The target is a bacterial four helix bundle protein.

Target sequence: MTENKKTKQYDLEDRTLEFAKRVRRFVRELPKTKSNYEDISQLVRSSGSVGANYIEANESFSKKDFVMRVKISRKEAKESRYWLILVETNNLYSLEIERKDLIQEATELMNIFGSIIRKSE

Starting binder: MTEEERRDRFFRRLTPAEKLAYIIIHRGVTAEEFAERIREYWPEGHAEQLAQRYRRAFRRVRELAAAR

The predicted pose of the binder on its target:
């Protein structure tokens, strides 16, 4: 029973999926301003693309394609951070906390993808 | 068939964990070095399990490469 939760929840495919889901839950609570409406559209796209490109990397036919896809996943995580910084929470405390947590998660995903493609030092 | 085509056929058959190991090996990174790079990004205990998965994948890739 406890074994079902160990590696699946924390593998990178599952982790990127959960990031996208958290973003979707977060944006439902945001103020419905015109700027947020535009920025939410971009954030939803970029956050979903992180995992989608990693799934494509795992299905790639070559080393070059794998690396290209991981670089795209890293780029999309970085872009998600940008949109998270831009959206307005109207200083609602619970939204500010979740925004910070999502920015941290996107940053960690960037670092994980960077570690996959970075050469030995 | 070219060496590049042979390598691509080999790579395509690898599991996700094995593909990752293959990339890391060809970038000159050891399993130990990679485990240290990612250790801080996972909850305690899960990082160890993930590192073990990658060590097994490293070993498996070398075995497959040696066989053909």
């Amino acid at each position: 029973m406890t074994e079902n939760k160990k590696t699946k929840q924390y593998d990178l495919e599952d982790r990127t999926l959960e990031f996208a889901k958290r973003v979707r839950r977060f944006v439902r609570e945001l103020p419905k301003t015109k700027s947020n409406y535009e920025d939410i559209s971009q954030l939803v796209r970029s956050s979903g693309s992180v995992g989608a490109n990693y799934i494509e990397a795992n299905e790639s036919f070559s080393k070059k394609d794998f690396v290209m896809r991981v670089k795209i996943s890293r780029k999309e995580a970085k872009e998600s951070r940008y949109w998270l910084i831009l959206v307005e929470t109207n200083n609602l405390y619970s939204l500010e906390i979740e925004r910070k947590d999502l920015i941290q998660e996107a940053t960690e995903l960037m670092n994980i993808f960077g570690s996959i493609i970075r050469k030995s030092e | 068939m070219t060496e590049e085509e042979r390598r691509d056929r080999f790579f395509r058959r690898l599991t996700p964990a094995e593909k990752l190991a293959y990339i890391i090996i060809h970038r000159g990174v050891t399993a130990e070095e990679f485990a240290e790079r990612i250790r801080e990004y996972w909850p305690e205990g899960h990082a160890e399990q993930l590192a073990q998965r990658y060590r097994r994948a490293f070993r498996r890739v070398r075995e497959l490469a040696a066989a053909r």

All structures and binding outcomes here are computer predictions, not measurements.

Q: Is Y to D at position 41, in the binder's third helix, beneficial, detrimental or neutral?

A: Strongly detrimental to predicted binding. Y41 lies against the target's E108, N111 and I112, hydrogen bonding to N111 and, through its backbone, to R15. With aspartate, the binder cannot be placed reliably. A short, charged side chain probably covers I112 poorly and repels E108.

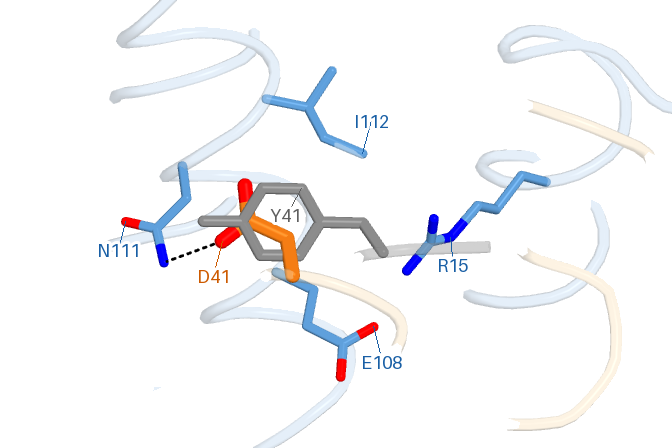
Y to D at position 41, with the old side chain gray, the new one orange, and target R15, E108, N111 and I112 blue. Dashes in these pictures mark polar contacts in a single prediction; the text goes by what most predictions agree on, which may be fewer bonds.

Q: How does Y to F at position 41 alter the way the binder recognises the target?

A: Predicted recognition is about the same, and the starting design remains the running best. Phenylalanine still meets target R15, N111 and I112, but loses the E108 contact and the hydrogen bond to N111. The ring seems to matter more than its hydroxyl.

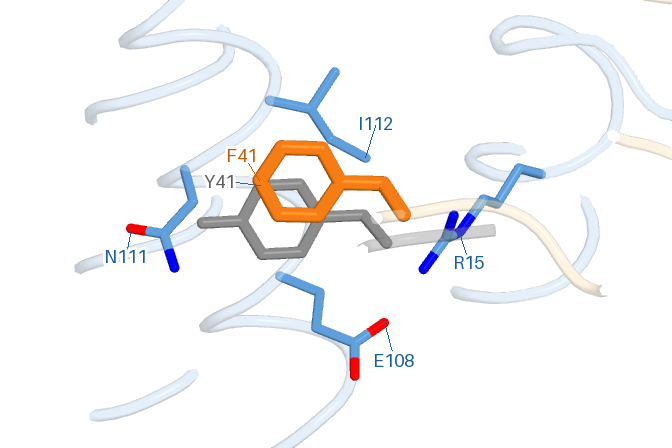
Y to F at position 41, beside target R15, E108, N111 and I112.

Q: Do R to I at position 37 and Y to L at position 41, both in the third helix, reduce affinity?

A: Yes, predicted affinity falls sharply, and no convincing complex forms. Binder R37 normally hydrogen bonds to the target backbone at S115, R118 and K119, which isoleucine's side chain cannot do, while leucine removes the ring at 41. This round cannot separate the two effects.

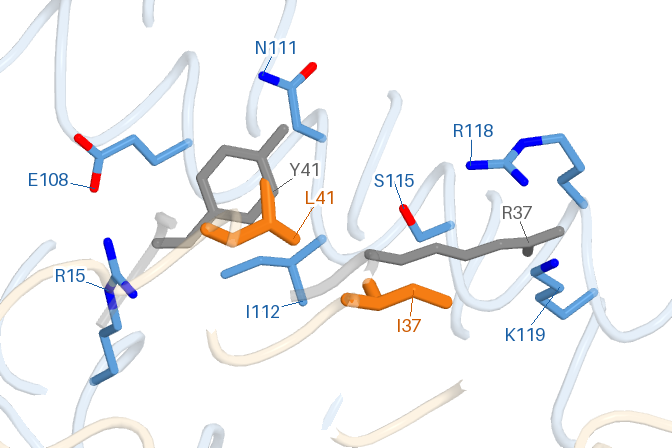
R to I at position 37 and Y to L at position 41, near target N111, I112, S115 and R118.

Q: Would D to E at position 8, in the first helix, strengthen the binder's grip?

A: No, the modelled grip is far weaker. D8 rests against target S62, and the glutamate variant has no dependable placement. The charge is unchanged, so the extra length may fit badly, but the contacts do not explain so large a loss.

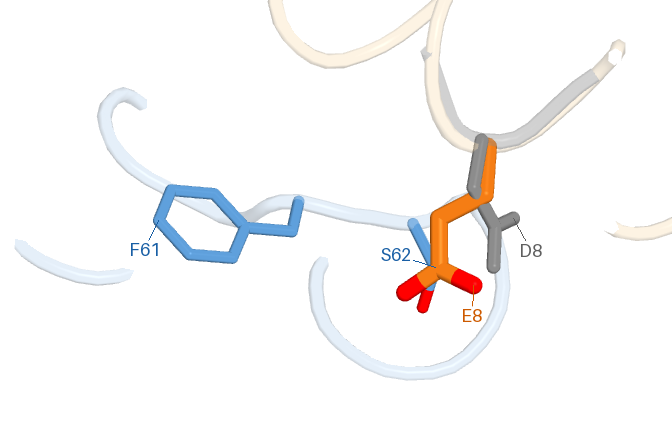
D to E at position 8, overlaid on the earlier pose beside target F61 and S62.

Q: Which label suits K to H at position 19, in the second helix: beneficial, detrimental or neutral?

A: Detrimental, by a wide predicted margin. K19 lies along target N58 and F66, and with histidine the binding arrangement becomes uncertain. A shorter, stiffer ring may be unable to follow lysine's path.

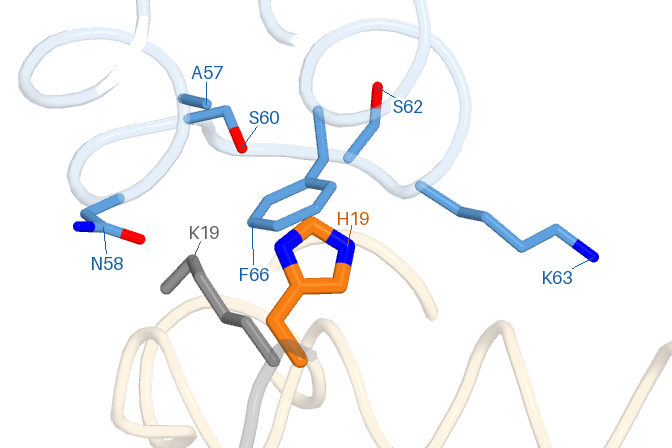
K to H at position 19, overlaid on the earlier pose near target N58, S60 and F66.

Q: How does K to T at position 19 alter recognition?

A: Computed recognition worsens greatly, again without a trustworthy pose. Threonine is probably too short to replace lysine against target N58 and F66, and its branching near the backbone suits helices less well.

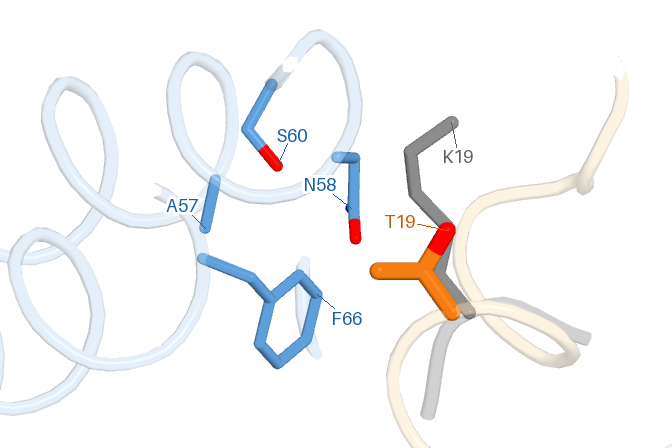
K to T at position 19, overlaid on the earlier pose near target N58, S60 and F66.

Q: Does R to E at position 7, in the first helix, reduce affinity?

A: No, it raises predicted affinity greatly, and this variant becomes the running best. R7 has no lasting contact with the target, whereas E7 lies against target K63 and forms a salt bridge with it. Reversing the charge plausibly turns repulsion into attraction.

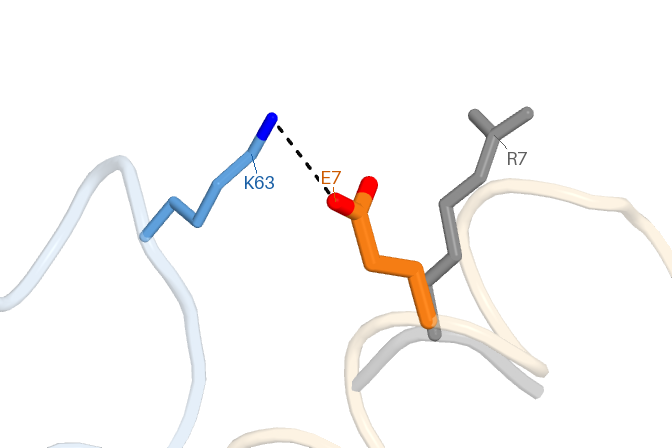
R to E at position 7, beside target K63.

Q: Would K to E at position 19, with F to V at position 34 in the third helix, strengthen the grip?

A: No, the predicted grip weakens severely, leaving no clear docking position. In the running best, K19 touches target N58, E59 and F66 and hydrogen bonds to the S60 backbone, while binder F34 covers target S115 and I116. Glutamate cannot donate that bond and valine covers less surface, so either could be responsible.

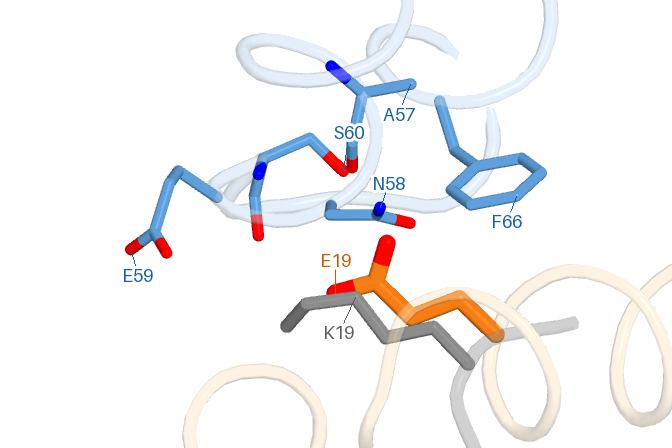
K to E at position 19, overlaid on the earlier pose near target N58, E59, S60 and F66.

Q: Is I to E at position 23, in the second helix, beneficial, detrimental or neutral?

A: Highly detrimental in the prediction. I23 nestles against target K63, F66 and V67, and the variant finds no reliable fit. Burying a charge against F66 and V67 likely costs more than nearby K63 could repay.

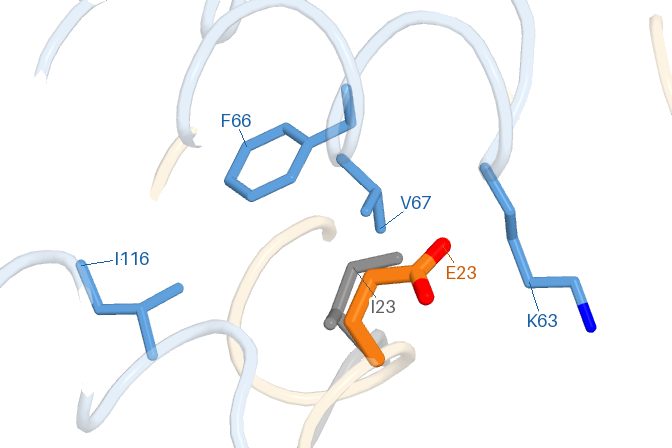
I to E at position 23, overlaid on the earlier pose near target K63, F66 and V67.

Q: How do F to Y at position 11 and R to Q at position 12, both in the first helix, alter recognition?

A: Predicted recognition is far worse, and the complex is poorly defined. Binder F11 sits among target F61, S62, K63 and F66, and binder R12 leans on F61. The added hydroxyl may crowd that site, or glutamine may cover F61 less well than arginine.

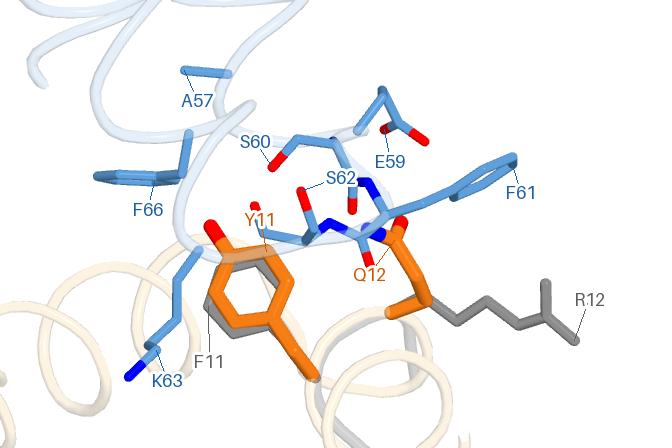
F to Y at position 11 and R to Q at position 12, overlaid on the earlier pose near target F61, S62, K63 and F66.

Q: Do F to M at position 11 and I to V at position 38, the latter in the third helix, reduce affinity?

A: Yes, computed affinity drops steeply, and no credible pose emerges. Binder I38 only grazes target S115, so suspicion falls on losing the F11 ring beside target F61 and F66, though neither mutation is tested alone.

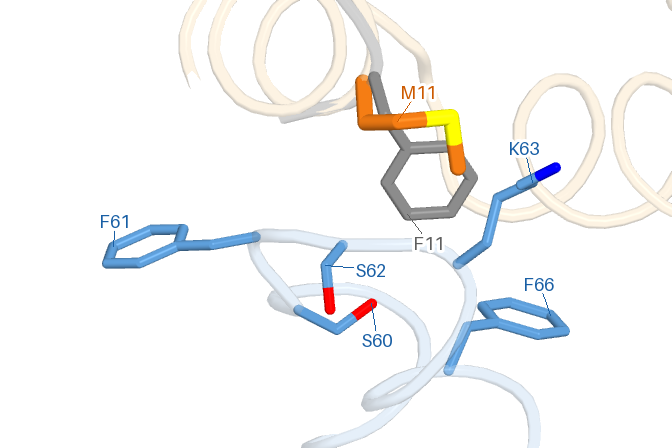
F to M at position 11, overlaid on the earlier pose near target F61, S62, K63 and F66.

Q: Would R to P at position 27, at the end of the second helix, strengthen the grip?

A: No, the expected grip is much weaker. R27 touches target I117 and K119 and hydrogen bonds to the backbone at I117 and S120, whereas proline merely brushes K119. Proline has neither arginine's reach nor a backbone NH, and it may also distort the helix end.

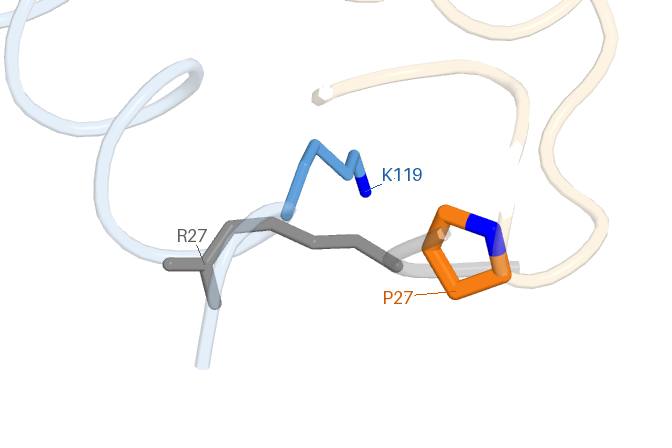
R to P at position 27 near target K119, with the old binder overlaid on the new pose.

Q: Taken together, are E to V at position 7 and Q to I at position 49, the latter in the fourth helix, beneficial, detrimental or neutral?

A: Very detrimental to modelled binding, with the binder's placement left uncertain. Valine cannot keep the salt bridge to target K63. Since binder Q49 has no consistent target contact, that bridge is the likelier cause, although the pairing leaves this open.

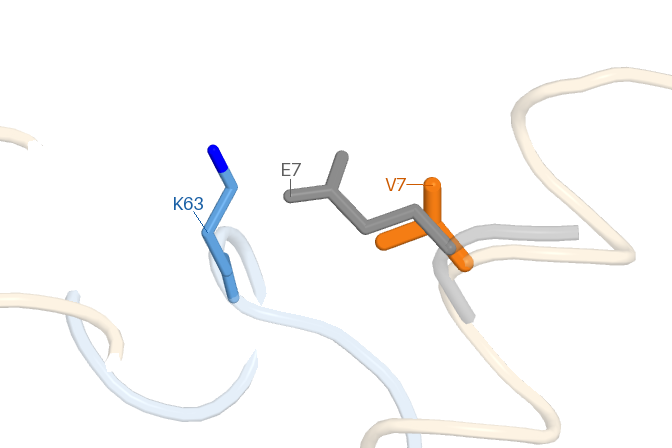
E to V at position 7, overlaid on the earlier pose beside target K63.

Q: How do H to D at position 26, in the second helix, and R to I at position 37 alter recognition?

A: Predicted recognition improves, and both mutations join E7 in the running best. H26 hardly reaches target K63, but D26 forms a salt bridge with it. I37 keeps contact with target S115 and gives up arginine's hydrogen bonds, while removing a positive charge near target R118. Either mutation could supply the gain. The result also hints that L41 is the trouble in the earlier pairing with I37, though the surrounding sequences differ.

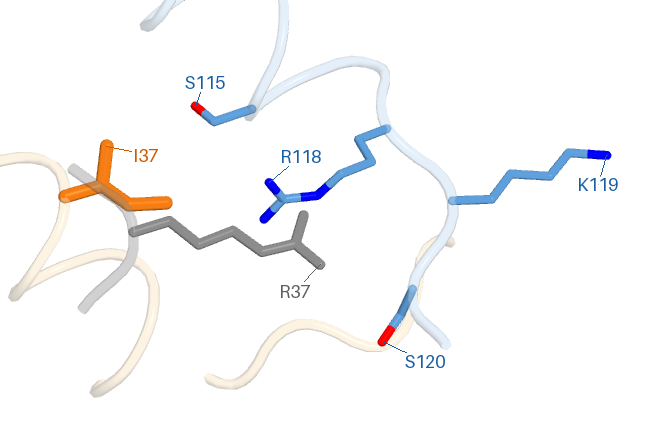
R to I at position 37, beside target S115, R118, K119 and S120.

Q: Does I to F at position 23 reduce affinity?

A: Yes, it lowers predicted affinity. Phenylalanine keeps target F66 and V67 and trades K63 for I116. Meanwhile, binder R27 loses its contact with target V67 and its backbone bond to S120, suggesting that the bulky ring displaces its neighbours.

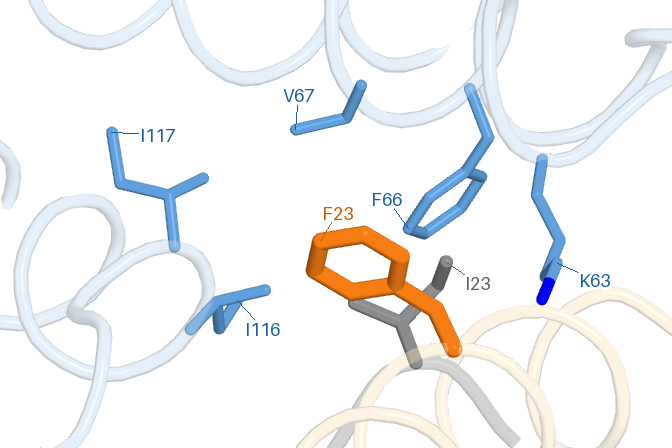
I to F at position 23, among target K63, F66, V67 and I116.

Q: Would D to E at position 26 strengthen the grip?

A: No, predicted binding stays roughly where it is, so D26 remains. Both side chains form the salt bridge with target K63, whose flexibility probably accommodates either length.

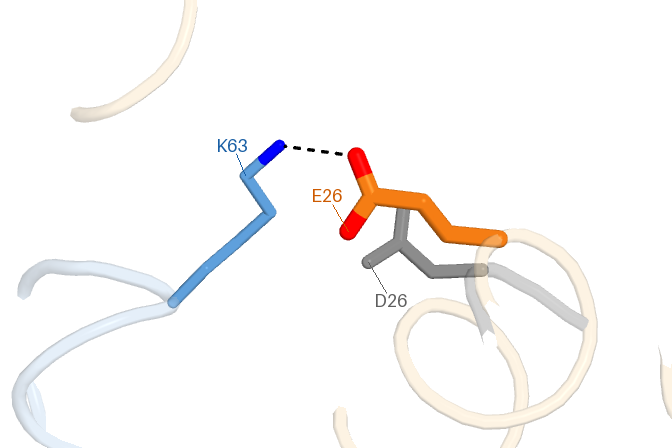
D to E at position 26, beside target K63.

Q: Are I to V at position 23 and I to L at position 24, together in the second helix, beneficial, detrimental or neutral?

A: Beneficial in the prediction, and both enter the running best. V23 keeps target F66 and V67 but no longer meets K63. Where I24 rests on target I116, L24 only skims S115 and I116. Farther away, binder Y54 gains a hydrogen bond to target D11. The binder may settle differently, but the local contacts do not explain the gain, and neither mutation earns sole credit.

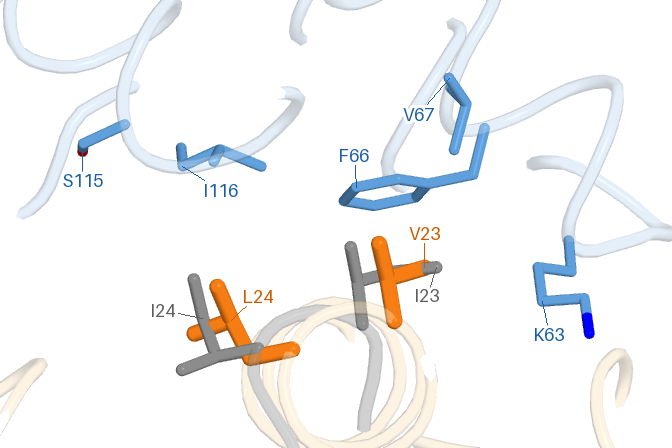
I to V at position 23 and I to L at position 24, near target F66, V67, S115 and I116.

Q: How does K to H at position 19 alter recognition in this running best?

A: Predicted recognition worsens greatly, so lysine stays. Histidine still touches target F66 but loses N58 and the hydrogen bond to the S60 backbone. This supports the idea that the site needs lysine's reach and its amino tip.

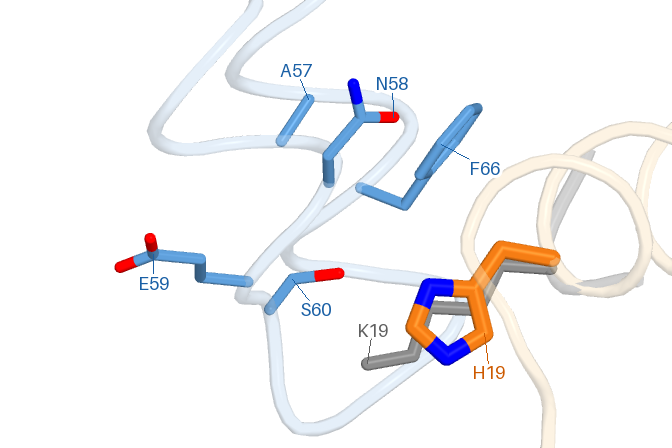
K to H at position 19, beside target N58, S60 and F66.

The best design overall carries E7, V23, L24, D26 and I37. It is predicted to bind far better than the start, with a confidently modelled interface.

Final binder: MTEEEREDRFFRRLTPAEKLAYVLIDRGVTAEEFAEIIREYWPEGHAEQLAQRYRRAFRRVRELAAAR

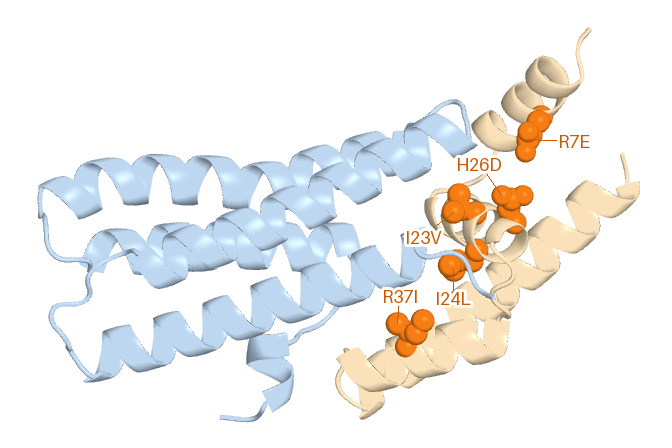
The whole final complex, with the target pale blue, the binder pale orange, and side chains that differ from the start as orange spheres.

The predictions favour acidic side chains around target K63: glutamate at binder position 7, and aspartate or glutamate at 26. Against neighbouring target F66 and V67, they favour a modest hydrophobic side chain at binder position 23, either isoleucine or valine paired with L24. Charge and extra bulk both fare worse there.

They also favour keeping binder K19, which reaches target N58 and S60, and binder R27, which holds the target backbone at I117 and S120. Binder position 41 does best with an aromatic ring against target N111 and I112, and position 8 with aspartate beside target S62. Evidence from paired mutations alone supports keeping binder F11 and R12 by target F61, and allows isoleucine at 37 alongside D26.

For predicted binding, the substitutions to avoid are histidine or threonine at 19, proline at 27, glutamate at 8, and acids at 23 or 41, where the binder meets hydrophobic parts of the target.